The target is an EscE/YscE/SsaE family type III secretion system needle protein co-chaperone from Burkholderiales.

Target sequence: MPFKELNAQMQLVDELIPIRDKLQSLLMTNPVLNDQRYRASKVNLEKAMHSIISAADAIGYTPRQDE

Starting antibody Fv, numbered sequentially along each chain: VH: QVQLVQSGSELKKPGASVKVSCKASGYTFTDYYIHWVRQAPGQGLEWMGWIKTDSGKPTYADDFKGRFVFSLDTSVSTAYLQISSLKAEDTAVYYCARSDKVFRVFDYWGQGTLVTVSS VL: DIVMTQSPLSLPVTPGEPASISCKSSQSVYNKRYRLNYLAWYLQKPGQSPQLLIYWMNMRYSGVPDRFSGSGSGTDFTLKISRVEAEDVGVYYCKQGYNGHAFGQGTKLEIK

Backbone model:
Amino acid sequence: MPFKELNAQMQLVDELIPIRDKLQSLLMTNPVLNDQRYRASKVNLEKAMHSIISAADAIGYTPRQDE
Amino acid sequence: QVQLVQSGSELKKPGASVKVSCKASGYTFTDYYIHWVRQAPGQGLEWMGWIKTDSGKPTYADDFKGRFVFSLDTSVSTAYLQISSLKAEDTAVYYCARSDKVFRVFDYWGQGTLVTVSS
Amino acid sequence: DIVMTQSPLSLPVTPGEPASISCKSSQSVYNKRYRLNYLAWYLQKPGQSPQLLIYWMNMRYSGVPDRFSGSGSGTDFTLKISRVEAEDVGVYYCKQGYNGHAFGQGTKLEIK
């Protein structure tokens, strides 16, 4: 991979992780997301965190930890 | 609606073989991996290994390399555990569970299959 | 191999009082890039399959009451129940998912 493209791919991954961090913080601390009436919203935000990490992994610059 | 349904209990003699099934429903089978977990009577949970449902590639924990074989039939969304040359110490409840690469947790479990090995 | 060590192994608790369970890993379970500890907690109620309580060290799984919380520092992890209820009886397991998987020995919580 060209050096310039590798740097851009790493920068994208580094921009994605803070987005997941924010979602994780909301899931930990926001009382609406801990209310059973809004369980579907909690599940969807968990799916969003899954998608963010999956996108970062597909770019291919995160060491695999279960190999 | 996600569900893992395992085959019924088995009573076997030492030296025999057993094949436990784990049928998945309510999700895309190849999106999740299947793990096998052993629990001997009165004992804790013991991870045996996993099988990648998208490739059929198994990985075994060290204590389970040998007589234990994981396999799949993706056409019926089913994972299998086969144990050969059964020993009395193989008497246990065997669970299947699913995971994904991101959360790395077992969010759904089968009901367990009791395998009893006695002479 | 990463060894998970729980304490105590038996935990009698008066209903309404807090409970705390310790789990120690022999090696790090932390991913620096994702800032995640691959540490989970499961409950096996009498006669049932295990059920997930906590993922990524401190995230409650959907449907888990907020009296359950997880925390940790380094290789030391804790599950807390702020007020134990009768339905909380069973065996609690920590598990690492960082390199393969490994369970702790289990902590049997019972009402005294």
């Amino acid at each position: 991979m060209p050096f310039k493209e590798l740097n851009a791919q790493m920068q994208l991954v580094d921009e994605l992780i803070p987005i997941r961090d924010k979602l994780q913080s909301l899931l930990m601390t926001n009382p609406v997301l801990n209310d059973q009436r809004y369980r579907a919203s909690k599940v969807n935000l968990e799916k969003a965190m899954h998608s963010i990490i999956s996108a970062a992994d597909a770019i291919g610059y995160t060491p695999r930890q279960d190999e | 609606q996600v569900q893992l349904v395992q085959s019924g209990s088995e009573l076997k003699k030492p030296g025999a073989s057993v094949k436990v099934s784990c049928k998945a429903s309510g999700y895309t089978f190849t999106d999740y991996y299947i793990h096998w977990v052993r629990q001997a009577p009165g004992q804790g949970l013991e991870w045996m290994g996993w099988i990648k449902t998208d490739s059929g590639k198994p990985t075994y924990a060290d204590d389970f390399k040998g007589r234990f074989v994981f396999s799949l039939d993706t056409s019926v969304s089913t994972a299998y555990l086969q144990i050969s040359s059964l020993k009395a110490e193989d008497t246990a409840v065997y669970y299947c569970a699913r995971s994904d690469k991101v959360f790395r947790v077992f969010d759904y479990w089968g009901q367990g299959t009791l395998v009893t090995v006695s002479s | 191999d990463i060894v998970m060590t729980q304490s105590p192994l038996s935990l009698p608790v008066t209903p309404g009082e807090p409970a705390s369970i310790s789990c120690k890993s022999s090696q790090s379970v932390y991913n620096k890039r994702y800032r995640l500890n691959y540490l989970a907690w499961y409950l096996q109620k009498p006669g049932q399959s295990p059920q997930l309580l906590i993922y990524w060290m401190n995230m409650r799984y959907s449907g888990v009451p907020d009296r359950f919380s997880g925390s940790g520092s380094g290789t030391d992890f804790t599950l807390k129940i702020s007020r134990v209820e009768a339905e909380d009886v069973g065996v609690y397991y920590c598990k690492q998912g960082y390199n393969g998987h490994a369970f702790g020995q289990g902590t049997k919580l019972e009402i005294k």

All structures and binding outcomes here are computer predictions, not measurements.

In round 1, the model's output for heavy-chain V102A with light-chain R33K/L36I is impaired binding. In the starting design, heavy-chain Val102 rests on the target's His50 and Ile53. Light-chain Arg33 lies against target Val13 and forms a salt bridge with Asp14, while light-chain Leu36 leans on target Arg20. The variant cannot be placed reliably, so these conservative changes cannot be judged separately. The starting sequence remains the working design.

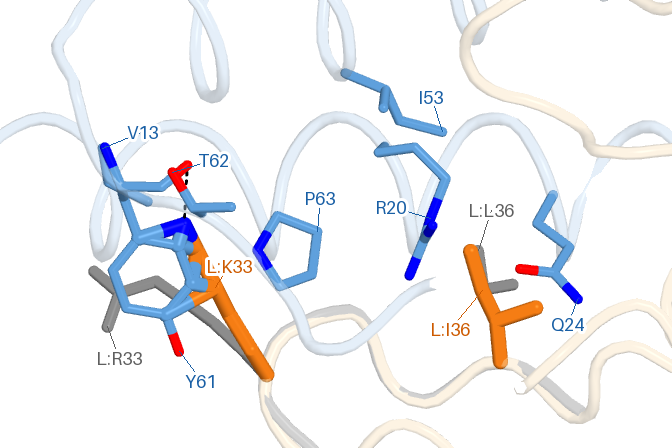
Light-chain R33K/L36I near target Val13, Arg20 and Ile53, with old side chains in gray, new ones in orange and target residues in blue. Here and below, any dashes link polar atoms that lie close in one sampled model; the description keeps to bonds found in a majority of the models.

If the binder is given heavy-chain F103H and light-chain N31E/Y61F in round 2, it is expected to bind far worse. Only Phe103, in CDR-H3, has steady contacts to lose, with the target's Glu46 and His50. A smaller, more polar ring may cover that surface poorly, but the model finds no dependable arrangement to support the idea. The mutations are dropped.

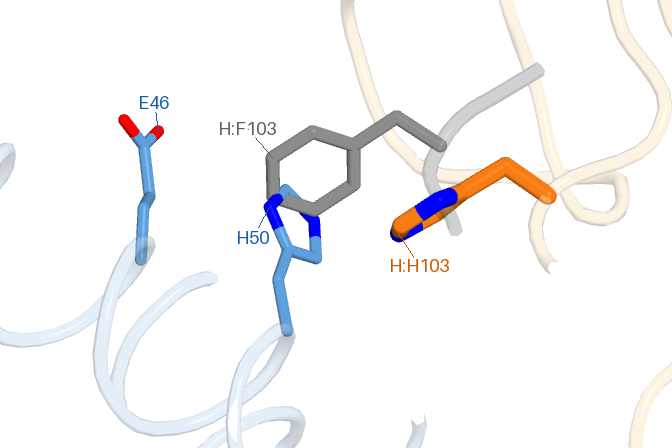
Heavy-chain F103H beside target Glu46 and His50.

What heavy-chain K101P/V105M with light-chain R35N produces in round 3 is tighter predicted binding. Heavy-chain Lys101 pairs with target Asp57 but also sits near the like-charged Arg64; proline gives up both and only grazes Gln65. Light-chain Asn35 forfeits the arginine's salt bridge to target Asp21, staying loosely beside it and Arg20. Heavy-chain position 105 makes no steady contact either way, and heavy-chain Arg104 now meets target Gln65. Relieved repulsion or a stiffer CDR-H3 may outweigh the lost ion pairs. This becomes the working design.

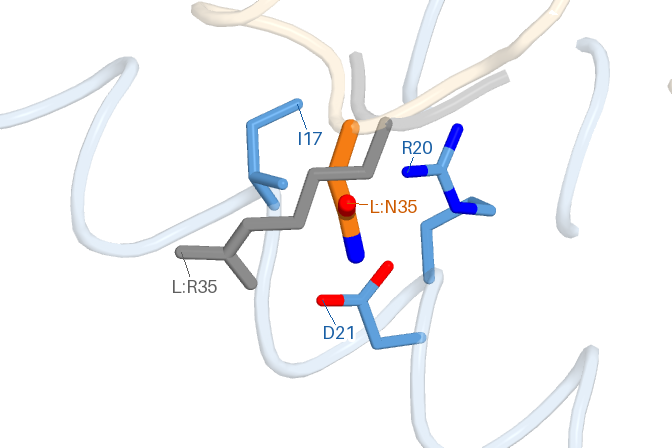
Light-chain R35N near target Ile17, Arg20 and Asp21.

The round 4 variant, heavy-chain P101H with light-chain L36D, is predicted to lose much of its affinity. Pro101 has little contact with the target, whereas Leu36 lies along its Arg20. Aspartate might seem a natural partner for arginine, but it removes a nonpolar surface and is costly to shield from water. Losing proline's rigidity could also matter. With no trustworthy complex, the cause stays open, and neither mutation is kept.

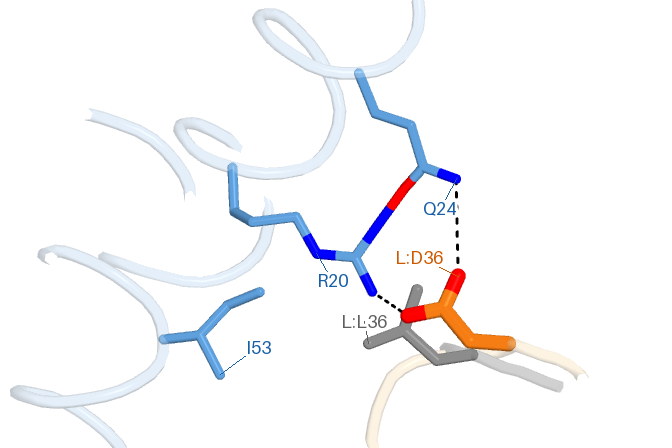
Light-chain L36D among target Arg20, Gln24 and Ile53.

Predicted affinity following heavy-chain V102A/F103I in round 5 turns out higher. Valine at 102 touches the target's His50 and Ile53; alanine sits against Ile53, Ser54 and Asp57. Isoleucine at 103 keeps phenylalanine's contact with His50 and adds Ile53. Light-chain Leu36 also reaches target Ile53, and light-chain Tyr55 hydrogen-bonds to His50 as heavy-chain Asp100 lets go of it. Light-chain Trp56 and Ser62 lose contact with target Arg20 and Arg39, respectively. The smaller pair seems to let CDR-H3 settle more snugly on the helix, and both mutations are carried forward.

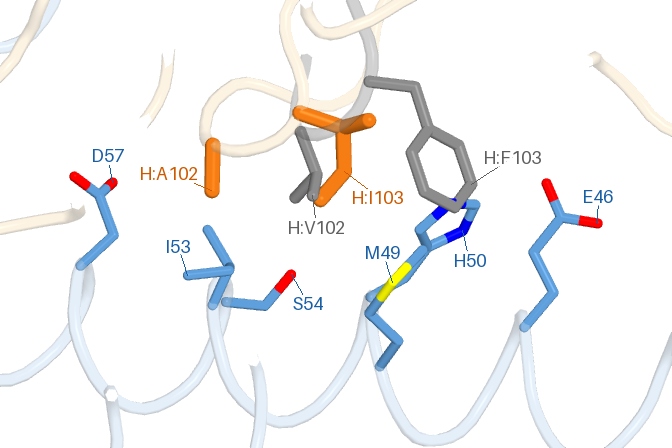
Heavy-chain V102A/F103I against target His50, Ile53, Ser54 and Asp57.

In round 6, the model's output for light-chain R33K/H101Y is weaker binding. Lys33 preserves arginine's contacts with the target's Val13 and Asp14 and adds Tyr61, while position 101 has no steady partner before or after. Elsewhere, light-chain Tyr55 loses its hydrogen bond to target Glu46. That loss may contribute, since the mutated sites themselves explain little. The working design stands.

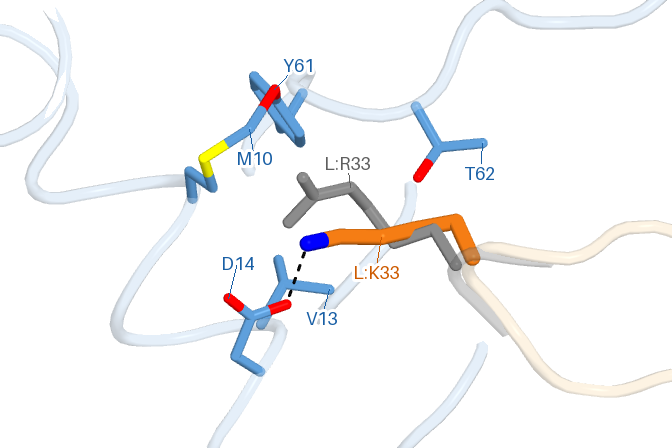
Light-chain R33K near target Val13, Asp14 and Tyr61.

Given heavy-chain K52N and light-chain H101Y in round 7, the binder will likely bind about as before. Position 52, in CDR-H2, trades a salt bridge with target Glu67 for a hydrogen bond to Asp66, which heavy-chain Tyr33 and Lys57 also engage. Light-chain Tyr101 hydrogen-bonds to target Gln65. These partners lie in the target's C-terminal tail, where mobility and exposure to water may make polar bonds worth little. The pair is not adopted.

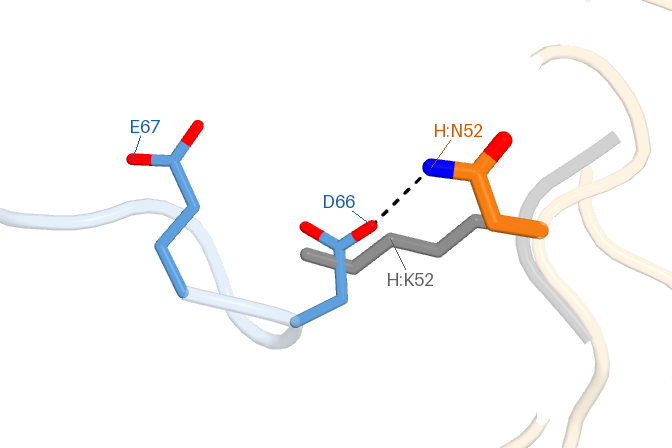
Heavy-chain K52N beside target Asp66 and Glu67.

What heavy-chain A102T/I103L/R104K yields in round 8 is weaker modelled binding. Thr102 gains a hydrogen bond to the target's Ser54 but loses alanine's contact with Ile53. Leu103 has the same partners as isoleucine, target His50 and Ile53, and position 104 has no steady contact in either form. Close nonpolar fit may count for more here than an added hydrogen bond, though no single mutation is isolated. The variant is set aside.

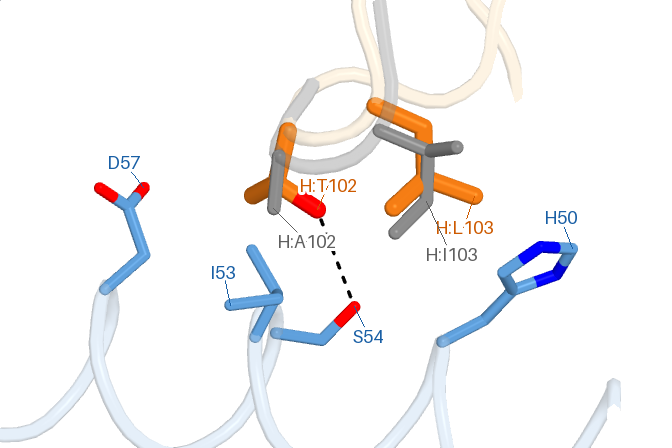
Heavy-chain A102T/I103L against target His50, Ile53, Ser54 and Asp57.

The round 9 variant, heavy-chain K52N/I103Q with light-chain M59S, is expected to lose affinity sharply. Met59, in CDR-L2, spreads across the target's Gln24, Leu27, Met28 and Met49, a largely greasy patch that serine is too short to cover. Gln103 brings a polar amide to where isoleucine meets target His50 and Ile53. No credible binding mode emerges. Because K52N was tolerated in round 7, the other two mutations are the likelier causes. All are discarded.

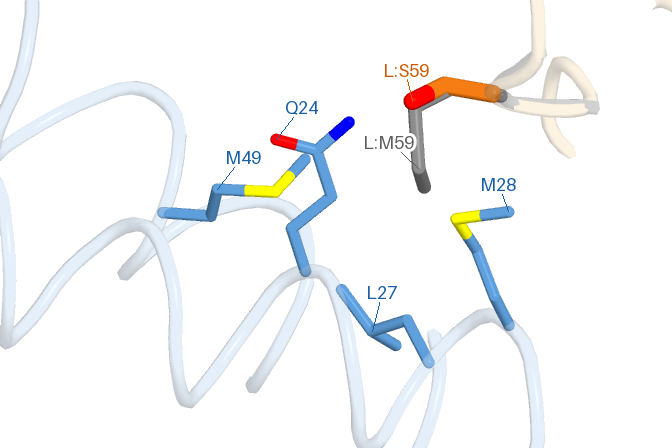
Light-chain M59S, laid onto the working design's pose, near target Gln24, Leu27, Met28 and Met49.

Computed affinity following light-chain N31S/R33K/Y34L in round 10 comes out higher. In CDR-L1, Leu34 gives up tyrosine's hydrogen bonds to target Asp57 and its contact with Ile17. It keeps the backbone hydrogen bond to Arg20, still lies against Ala56 and Asp57, and reaches Ile53. Lys33 leaves target Asp14, touches Val13 and Tyr61, and hydrogen-bonds to the backbone of Ala56, Asp57 and Ile59. Position 31 stays clear of the target.

Carbonyls exposed at the end of a helix suit a lysine's positive charge. R33K did not make these bonds beside Tyr34 in round 6, so the smaller leucine may open the way. All three mutations enter the working design.

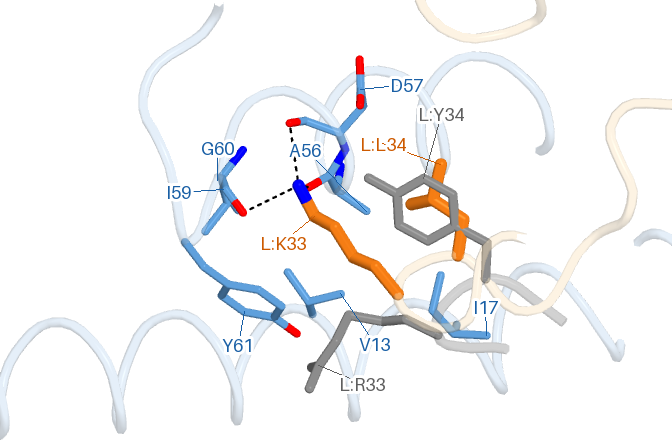
Light-chain Y34L/R33K near target Val13, Ala56, Asp57, Ile59 and Tyr61.

In round 11, the model's output for heavy-chain K52N with light-chain N99R/H101Y is essentially unaltered binding. Heavy-chain Lys52 by now hydrogen-bonds to the backbone of target Gln65, and asparagine loses that link. In CDR-L3, Tyr101 supplies a hydrogen bond to the same glutamine, and Arg99 brushes it. One attachment to the tail apparently substitutes for another, and the working design stays.

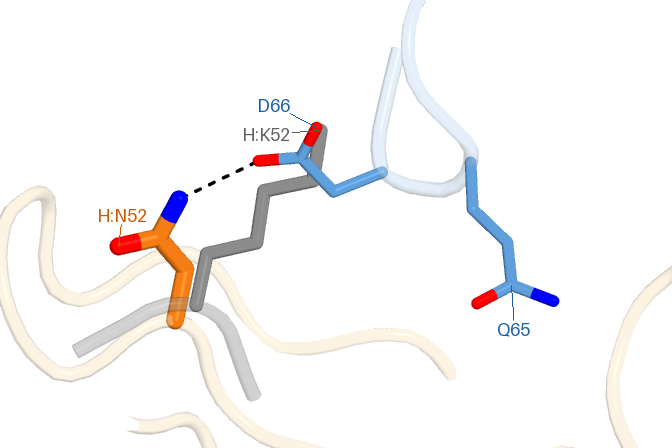
Heavy-chain K52N near target Gln65 and Asp66.

If the binder receives light-chain L36I/Y61M in round 12, it will likely bind much the same. Ile36 retains leucine's contact with the target's Ile53 and adds Arg20, while light-chain position 61 has no steady contact. Heavy-chain Trp50 meets target Glu67, and heavy-chain Arg104 approaches the like-charged Arg64. Position 36 appears to accept either aliphatic isomer in this setting. Neither mutation is retained.

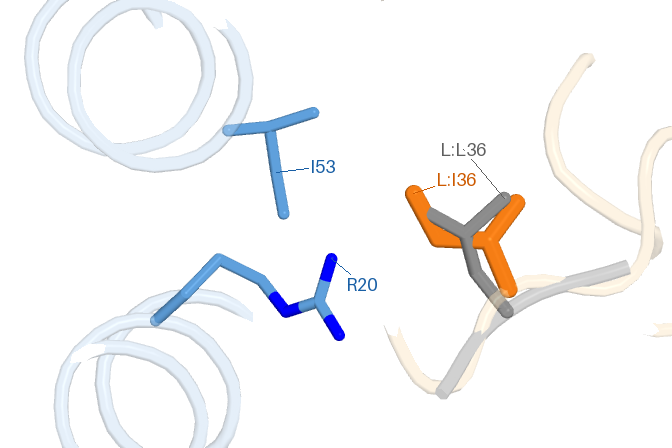
Light-chain L36I between target Arg20 and Ile53.

What light-chain L34F/N35Q/N58D gives in round 13 is weaker predicted binding. Phe34 keeps leucine's partners, but neighboring Lys33 loses its bonds to the backbone of target Asp57 and Ile59, consistent with crowding by an aromatic ring. Asn35 has come to hydrogen-bond with target Arg20 and Asp21; the longer glutamine loses those bonds and rests on Ile17. Asp58 keeps asparagine's hydrogen bond to target Gln24 but no longer touches Met28. Added contacts from light-chain Tyr55, Trp56 and Arg60 evidently do not compensate, and the variant is dropped.

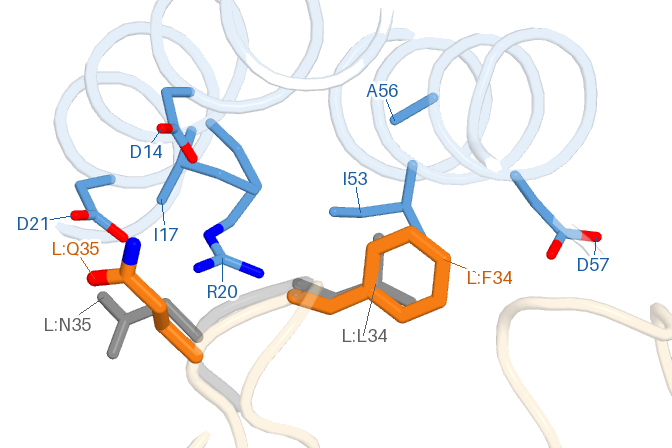
Light-chain L34F/N35Q near target Ile17, Arg20, Asp21, Ile53 and Asp57.

The round 14 variant, heavy-chain K52N with light-chain G100L/H101Y, is predicted to keep roughly the working design's affinity. Heavy-chain position 52 shifts its hydrogen bond from the target's Gln65 backbone to Asp66. Light-chain positions 100 and 101, previously unengaged, both hydrogen-bond to target Gln65, the leucine through its backbone. Again, extra contact with the tail brings no clear benefit, and the mutations are left out.

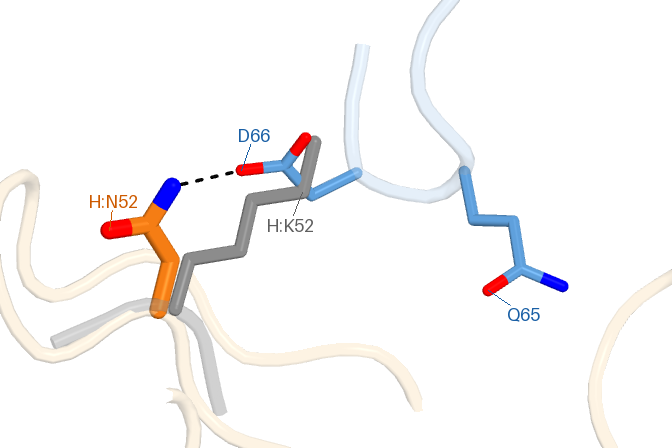
Heavy-chain K52N beside target Gln65 and Asp66.

Modelled affinity following heavy-chain Y33F/D54N/R104G in round 15 turns out lower. Tyr33 and Arg104 have only glancing contacts, with target Arg64 and Asp57 respectively, and their replacements have no steady ones. Position 54 remains unengaged. Heavy-chain Asp100 gains a hydrogen bond to target Ser54, while light-chain Asn35 loses its bond to Asp21. Glycine may loosen CDR-H3, but the contacts offer no firm explanation. The working design is unchanged.

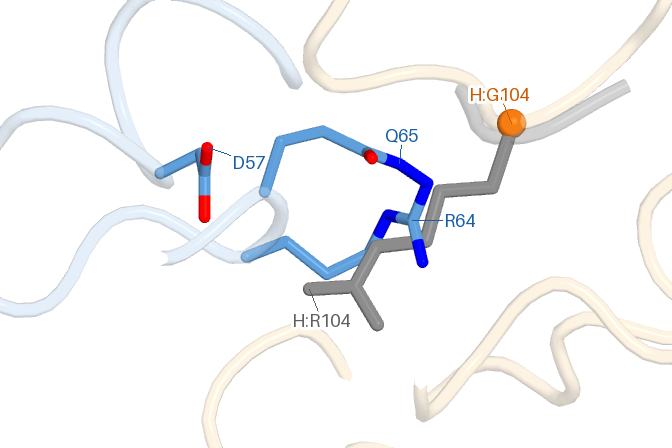
Heavy-chain R104G near target Asp57, Arg64 and Gln65.

In round 16, the model's output for heavy-chain I103V with light-chain L34Y/S62N is severely impaired binding. Valine shortens the side chain covering the target's His50 and Ile53. Tyrosine, accommodated earlier beside light-chain Arg33, returns a bulky ring next to Lys33 and may disturb its backbone bonds. Ser62 only skims target Glu46. The complex is too uncertain to distinguish these possibilities, and the variant is not kept.

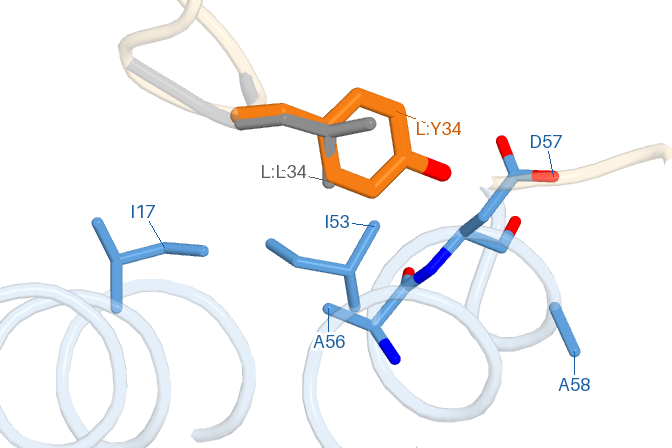
Light-chain L34Y, laid onto the working design's pose, near target Ile17, Ile53, Ala56 and Asp57.

The best design overall is that of round 10, carrying heavy-chain K101P/V102A/F103I/V105M and light-chain N31S/R33K/Y34L/R35N. It is predicted to bind far better than the start, with moderate confidence in the modelled interface.

Its sequence: VH: QVQLVQSGSELKKPGASVKVSCKASGYTFTDYYIHWVRQAPGQGLEWMGWIKTDSGKPTYADDFKGRFVFSLDTSVSTAYLQISSLKAEDTAVYYCARSDPAIRMFDYWGQGTLVTVSS VL: DIVMTQSPLSLPVTPGEPASISCKSSQSVYSKKLNLNYLAWYLQKPGQSPQLLIYWMNMRYSGVPDRFSGSGSGTDFTLKISRVEAEDVGVYYCKQGYNGHAFGQGTKLEIK

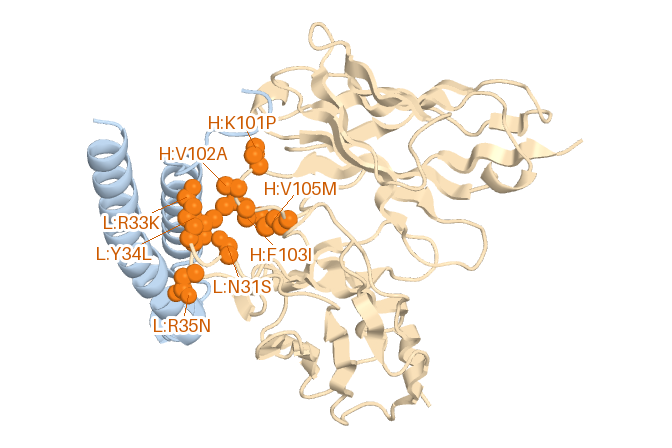
The final complex, with the target in pale blue, the binder in pale orange and side chains that differ from the start as orange spheres.

For this target, the predictions favor close, mostly nonpolar coverage of the helix bearing Met49, His50 and Ile53. That means a small alanine at heavy-chain 102, isoleucine at heavy-chain 103, leucine at light-chain 34, and leucine or isoleucine at light-chain 36. Light-chain Tyr55 and Trp56, never varied, complete this core, and light-chain Met59 extends it toward target Leu27. At the rim, the favored polar groups are light-chain Lys33, alongside Leu34, for the backbone around target Ala56 to Ile59, light-chain Asn35 for Arg20 and Asp21, and light-chain Asn58 for Gln24.

Since the mutations came in groups, the cautions are inferences. The predictions discourage polar replacements at heavy-chain 103 or light-chain 36 and 59, even modest reshaping of heavy-chain Ile103, and an aromatic ring next to light-chain Lys33. They give little reason to preserve every salt bridge or to pursue more hydrogen bonds with the target's tail.